The starting design is a helical minibinder of 93 residues, set against a DUF3303 domain-containing protein from the Terrabacteria group.

Target sequence: MIVHYMFQIHPDQKERAKDELRRLKTVVQKHGGRNFKYYASTTSGTPNRLFIYEIDKLAHFDTLSTDPDFRAVKLDSLYTDATGTTWAEVPL

Starting design: DDEIPEEMIRILRRMATNPGPGFISIIDVAIILQMAFSKIMGSKELRKKFKDQFKKLLKDVYDSVMANPGDSPKVKEMFERAFKSMLKELDKQ

All structures and outcomes here are computed, not measured.

The binder's helix 2 supplies most of the interface. Its F23 and I24 sit among target F7, F70 and L75, its D28 hydrogen-bonds to target Y5, and its I27 and I31 lie along the target strand from A82 to T86. Helix 1 covers target L58, F61 and D62. Every change is to the binder, and each design builds on the reference, the best design so far.

Problem: Binder I11 touches target L58 and D62, I24 a hydrophobic pocket, I31 the strand, and M35 target M1 and L58. Is predicted binding increased, decreased or unchanged by I11V/I24V/I31T/M35K?

Solution: Greatly decreased. No reliable bound arrangement emerges. Shrinking or polarizing four hydrophobic side chains probably removes too much packing, though none can be blamed alone.

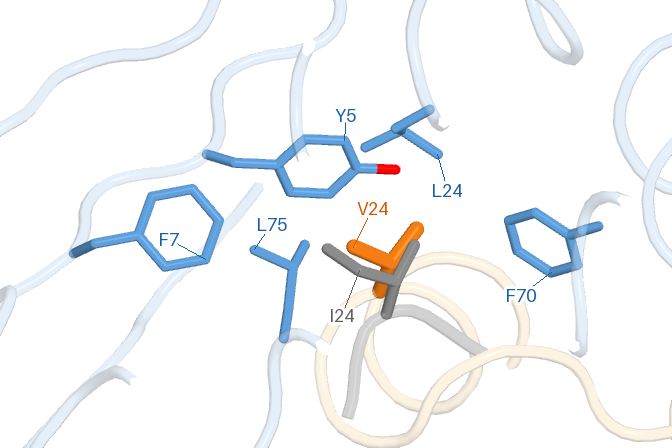
I24V among target Y5, F7, L24, F70 and L75, with the old side chain gray, the new orange and target residues blue. These views use one predicted model apiece and draw its polar contacts as dashes; only those that persist from model to model count as bonds in the text.

Problem: Binder D28 hydrogen-bonds to target Y5, and both it and I32 lean on target F61. Does D28E/I32Y hurt binding?

Solution: Yes, predicted binding suffers badly, and the binder's placement becomes uncertain. The larger side chains may crowd target F61.

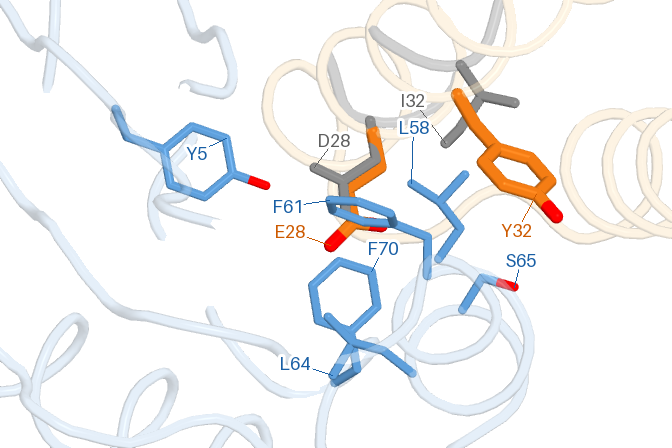
D28E/I32Y near target Y5, L58 and F61.

Problem: Binder F23 nestles among target F7, L75, D76, Y79 and A82, I32 meets target F61, and loop residues G22 and G70 graze target D76. Is G22T/F23Y/I32L/G70A worth pursuing?

Solution: Yes, it is predicted to bind better and becomes the reference. L32 keeps target F61, the new loop residues make no lasting contact, and Y23 loses target F7, A82 and a backbone hydrogen bond to D76. These contacts do not explain the gain.

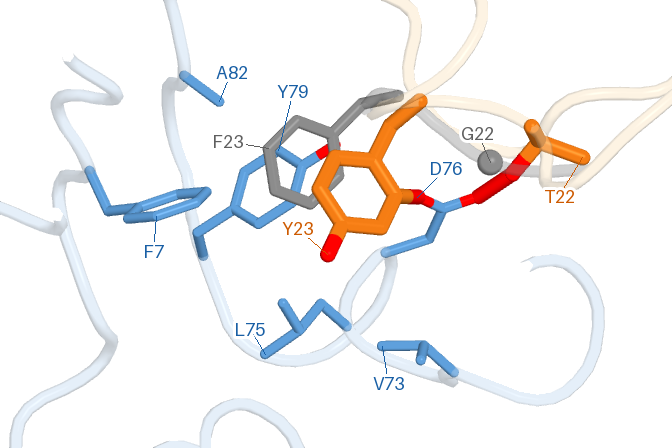
G22T/F23Y near target F7, L75, D76 and Y79.

Problem: Binder I27 lies against target Y5 and the strand, while K74 in helix 4 touches target D81. Would I27Y/K74Q make the binder better?

Solution: Probably not; it looks far worse, with no convincing modelled complex. A tyrosine ring may be too bulky so close to the strand.

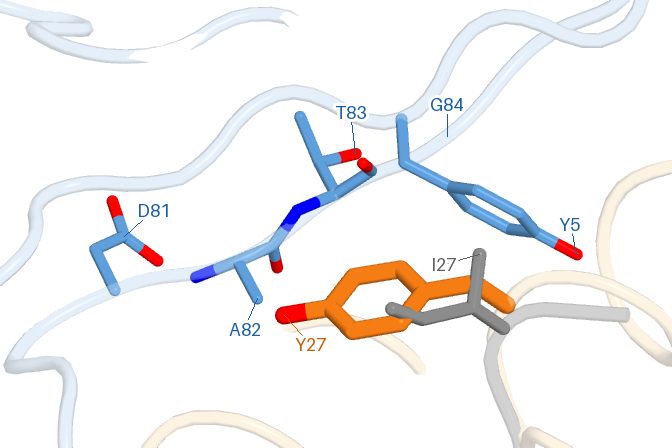
I27Y laid onto the reference pose, beside target Y5, A82, T83 and G84.

Problem: Binder E3, in the opening loop, touches target L58, S25 meets target F70, and D28 bonds to target Y5. Does E3Q/S25T/D28L make this a better binder?

Solution: No, a worse one in the prediction. L28 reaches target F61, L64 and F70, but Q3 loses its contact and T25 only brushes the surface. The added packing apparently cannot repay the losses, including the hydrogen bond to target Y5.

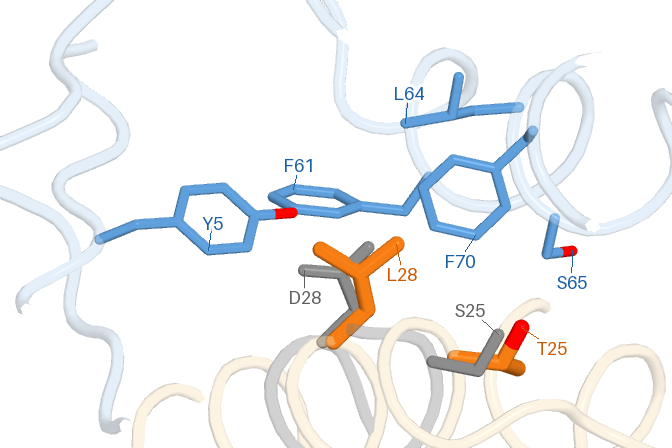
S25T/D28L near target Y5, F61, L64 and F70.

Problem: Binder R14 in helix 1 forms a salt bridge with target D62, I31 covers target G84 and T85, and K74 meets target D81. Classify the effect of R14I/I31A/K74M on binding.

Solution: Sharply decreased in the prediction, with no dependable placement. Isoleucine cannot form the salt bridge, and alanine probably leaves the strand uncovered.

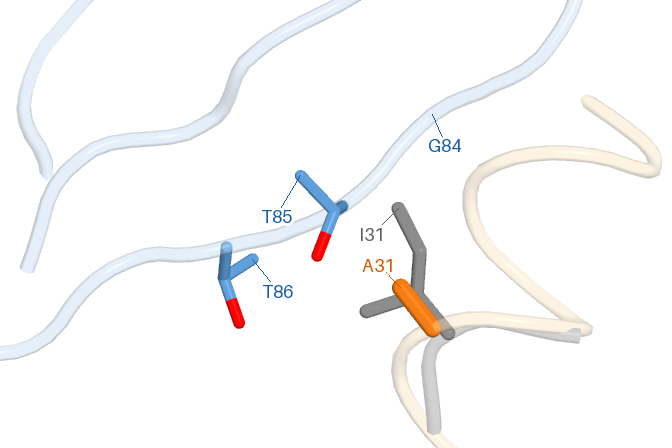
I31A laid onto the reference pose, beside target G84, T85 and T86.

Problem: Binder I11 rests on target L58 and D62, and I24 on target Y5, L24 and F70. Does I11T/I24V hurt binding?

Solution: Yes, computed binding falls steeply, and no clear pose remains. Both replacements keep isoleucine's branching but are shorter, suggesting that hydrophobic reach matters at one or both sites.

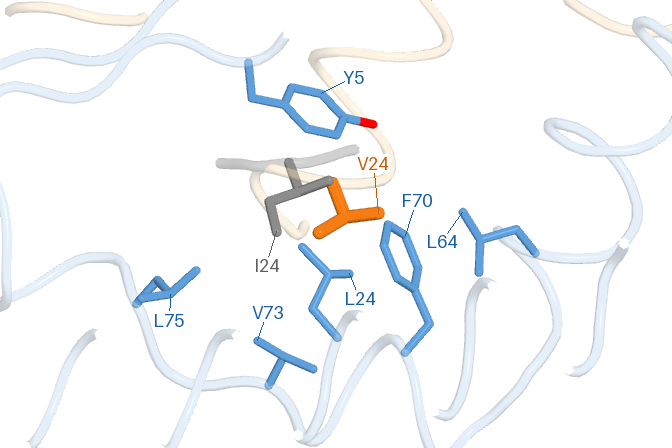
I24V laid onto the reference pose, among target Y5, L24 and F70.

Problem: Binder I11 touches target L58 and D62, and L32 target F61. In a loop, D71 skims target D76 and S72 hydrogen-bonds to target Y79. Is I11L/L32F/D71V/S72F worth pursuing?

Solution: No, it is predicted to bind far worse and finds no settled position. Two new rings may crowd the interface, and phenylalanine lacks serine's hydrogen-bonding hydroxyl.

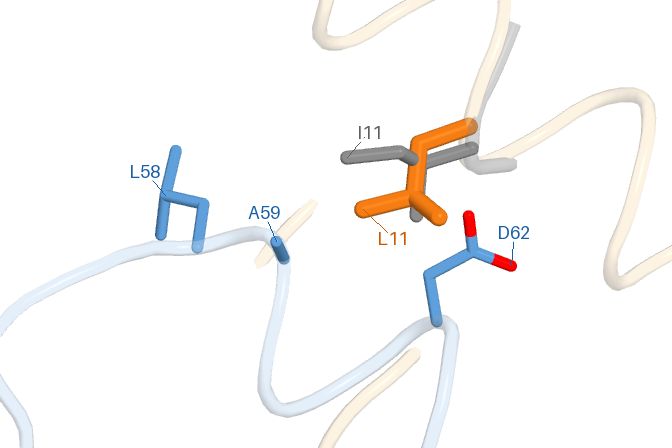
I11L laid onto the reference pose, beside target L58, A59 and D62.

Problem: Binder Y23 touches target L75, D76 and Y79, S25 meets target F70, and loop residue I4 has no regular partner. Would I4T/Y23M/S25Y make the binder better?

Solution: Probably, yes; predicted binding improves, and this becomes the reference. M23 recovers target F7, A82 and the backbone hydrogen bond to D76, Y25 rests on target S65, and T4 stays free. Elsewhere, binder N18 gains a backbone hydrogen bond to target R71. Flexible, nonpolar methionine may suit the pocket better than tyrosine, though its share is not isolated.

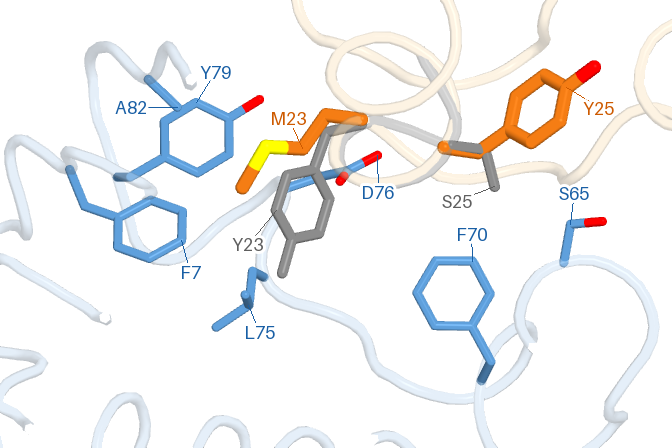
Y23M/S25Y near target F7, S65, D76 and A82.

Problem: Binder E3 touches target L58, and D28 holds target Y5 and F61. Does E3F/D28R make this a better binder?

Solution: No, a far worse one by prediction, without a trustworthy pose. Long, positive arginine is probably a poor substitute for a short hydrogen-bond acceptor.

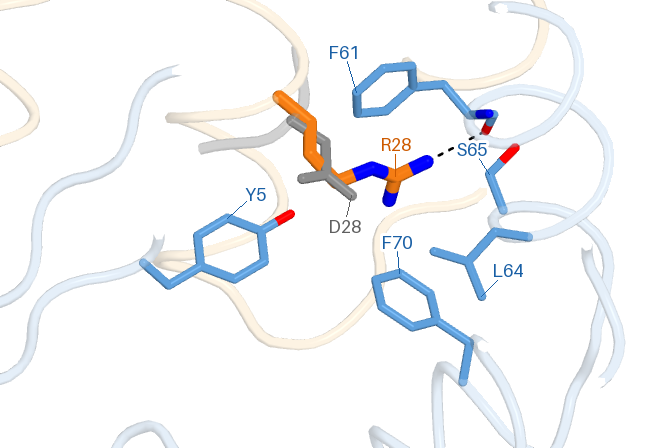
D28R near target Y5, F61, L64 and F70.

Problem: Binder D2 touches target K57 and L58 and bonds to the backbone of target L58 and A59, while I31 spans target G84 to T86. Classify the effect of D2E/I31V on binding.

Solution: Decreased, in the prediction. E2 makes no lasting contact, and V31 keeps only target T86. Either the lost hydrogen bonds or the thinner cover on the strand could be responsible.

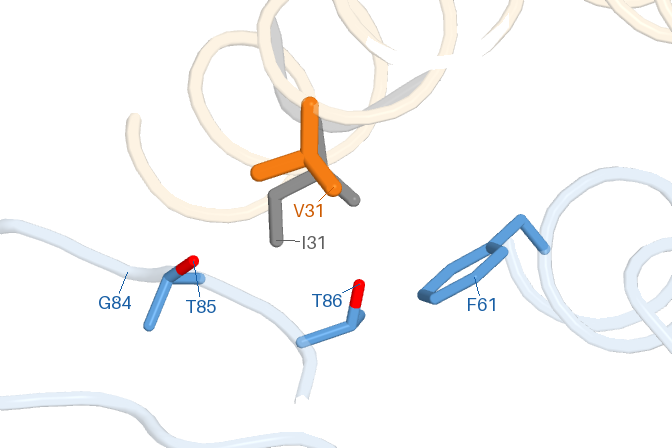
I31V near target G84, T85 and T86.

Problem: Binder D28 bonds to target Y5, I31 lies on the strand, and S72 now grazes target D76. Does D28Y/I31M/S72A hurt binding?

Solution: Yes, it greatly hurts predicted binding. Y28 hydrogen-bonds to target Y5 and Y53, M31 reaches target V3 and Y5, and A72 sits free. But binder I11, M15 and P21 lose target L58, F61 and R71 respectively. The bigger side chains may win local contacts by prying helix 1 away.

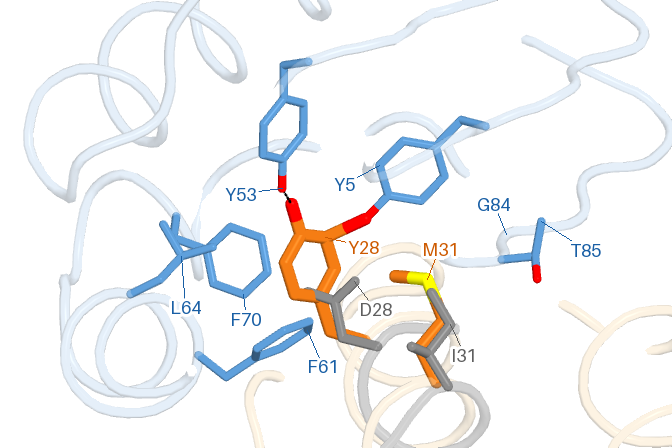
D28Y/I31M near target Y5, Y53, F61 and G84.

Problem: Binder D2 holds the backbone of target L58 and A59, M15 in helix 1 covers target F61 and S65, and I24 meets target F7, F70 and L75. Is D2I/M15E/I24T worth pursuing?

Solution: No, it is expected to bind far worse, and its placement is unresolved. Burying a charge and a hydroxyl against aromatic rings is probably costly.

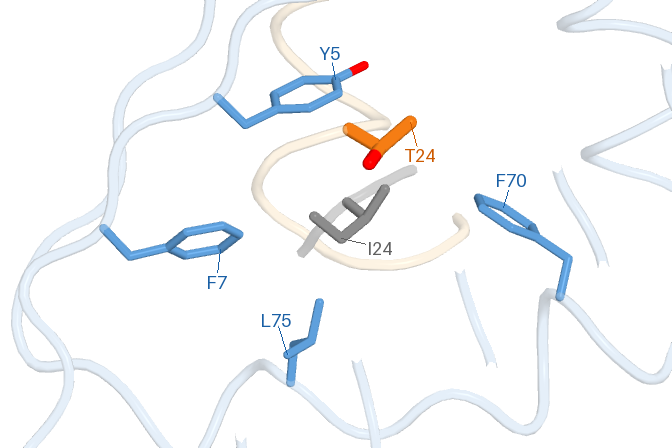
I24T among target Y5, F7, F70 and L75.

Problem: Binder M15 touches target F61 and S65, loop residue P21 target R71, I27 target Y5 and the strand, and V75 in helix 4 target A82. Would M15I/P21L/I27L/V75Y make the binder better?

Solution: Probably not; it looks much worse, and no credible complex is predicted. Tyrosine might crowd the strand, or losing proline might loosen the loop, but the four effects cannot be separated.

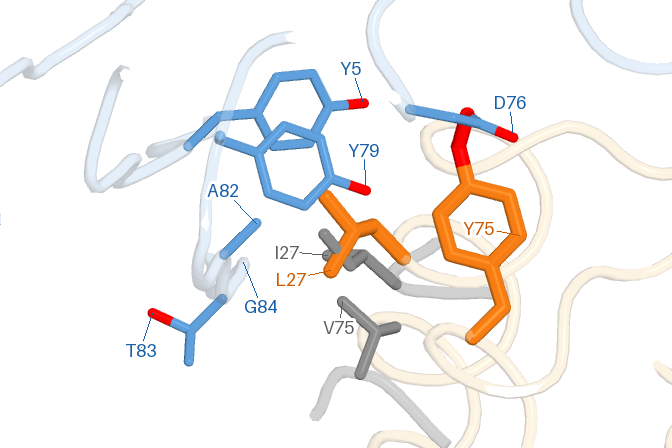
I27L/V75Y near target Y5, Y79, A82 and T83.

Problem: Binder I24 sits among target F7, F70 and L75, and K74 touches target D81. Does I24L/K74R make this a better binder?

Solution: No, predicted binding is about the same, so the reference stays. Binder L24 adds target L24, and R74 forms a salt bridge with target D81. Meanwhile binder M23 loses target L75 and V75 loses target A82, which may cancel the gains.

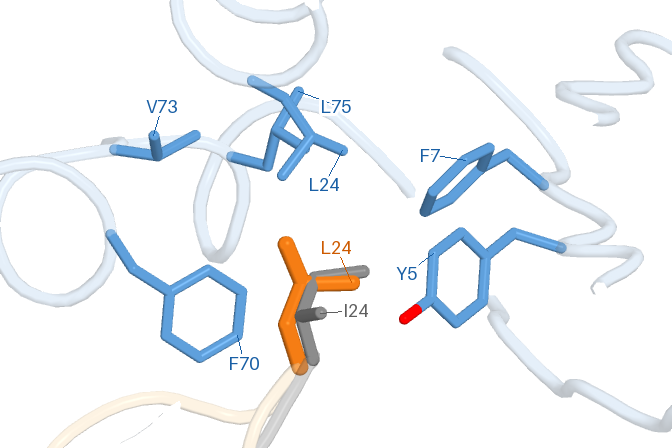
I24L among target F7, L24, F70 and L75.

Problem: Binder loop residue P19 makes a backbone hydrogen bond to target R71, and I27 lies against target Y5 and the strand. Classify the effect of P19S/I27E on binding.

Solution: Strongly decreased in the prediction, with no well-defined pose. Glutamate would likely have to shed water here without a positive partner to compensate.

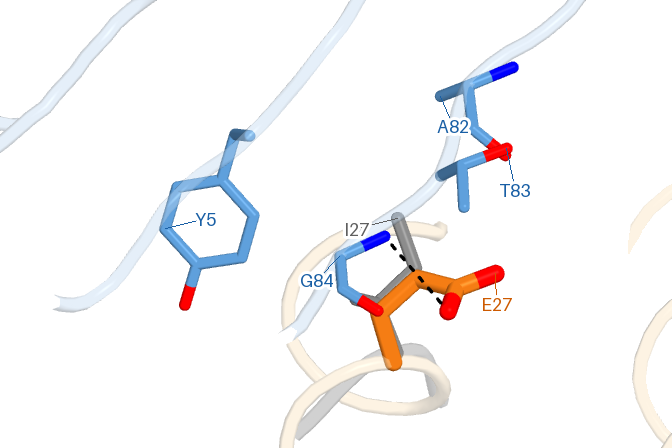
I27E near target Y5, A82, T83 and G84.

Problem: Binder I27 touches target Y5, A82, T83 and G84, while M78 in helix 4 just reaches target T83. Does I27L/M78R hurt binding?

Solution: No, it helps predicted binding and gives the new reference. L27 keeps all but target G84. R78 forms a salt bridge with target D81, bonds to the backbone of target A82 and rests on target T83. This grip on the strand plausibly drives the gain, though arginine is not tested alone. Evidently I27L, earlier part of a much worse design, can be tolerated.

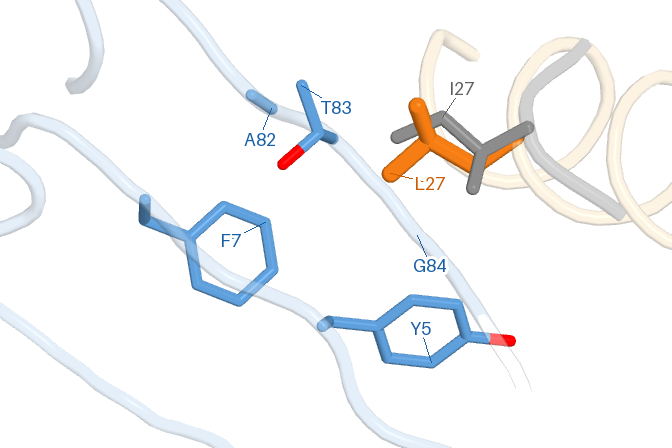
I27L near target Y5, A82, T83 and G84.

Problem: Binder D1, at the chain's tip, has no regular partner, and I24 touches target Y5, F7, F70 and L75. Is D1S/I24L worth pursuing?

Solution: Yes, it is predicted to bind better and becomes the reference. Binder L24 meets target L24, F70, V73 and L75, and M23 regains its backbone bond to target D76, lost in the previous design. S1 only brushes the target, while binder E3 replaces D2 in bonding to target L58. Since I24L brought no gain alongside K74R, the benefit may come from the rearranged tip or depend on the newer L27 and R78.

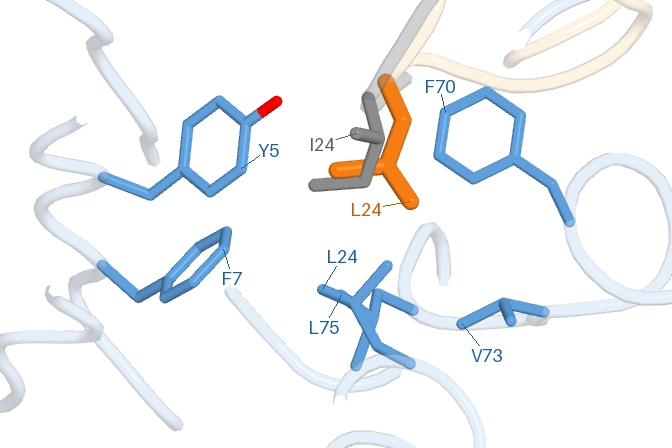
I24L among target L24, F70, V73 and L75.

Problem: Binder R14 pairs with target D62, M15 covers target F61 and S65, and loop residue G20 skims target R71. Would R14K/M15I/G20N make the binder better?

Solution: Probably not; its predicted binding looks far worse. K14 keeps the salt bridge, but I15 loses target F61. N20 leans on target R71, while binder N18 and P19 lose their backbone bonds to it. Methionine's reach and a loop shape allowed by glycine may both matter.

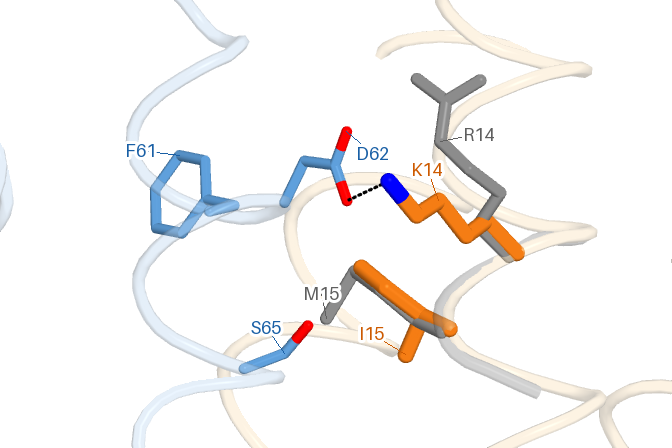
R14K/M15I near target F61, D62 and S65.

The best design overall carries D1S/I4T/G22T/F23M/I24L/S25Y/I27L/I32L/G70A/M78R and is predicted to bind far better than the start.

Final design: SDETPEEMIRILRRMATNPGPTMLYILDVAILLQMAFSKIMGSKELRKKFKDQFKKLLKDVYDSVMANPADSPKVKERFERAFKSMLKELDKQ

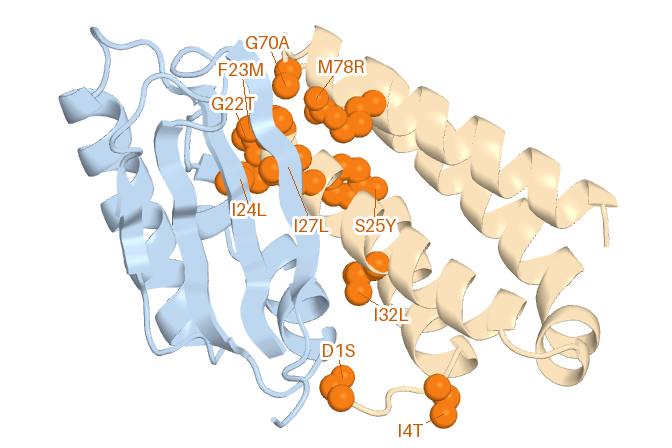
The whole final complex, target pale blue and binder pale orange, with side chains that differ from the start as orange spheres.

What, then, does this target want? The predictions favor medium-sized hydrophobic side chains along the binder's helix 2: M23 and L24 in the pocket around target F7, F70 and L75, L27 and I31 along the strand, and L32 and M35 by target L58. Among them they favor keeping D28 as the partner of target Y5, since every design replacing it fares worse. On helix 1 they favor I11 and M15 over target L58 and F61.

Around that core, the predictions favor polar anchors: binder R14 against target D62, R78 against target D81 and the strand backbone, and a loop from N18 to P21 that offers its backbone to target R71. They disfavor smaller or more polar side chains at binder positions 11, 24 and 31, negative charge at 15 or 27, and aromatic rings at 27, 28 or 32. Because the changes always come in groups, each of these preferences is an inference.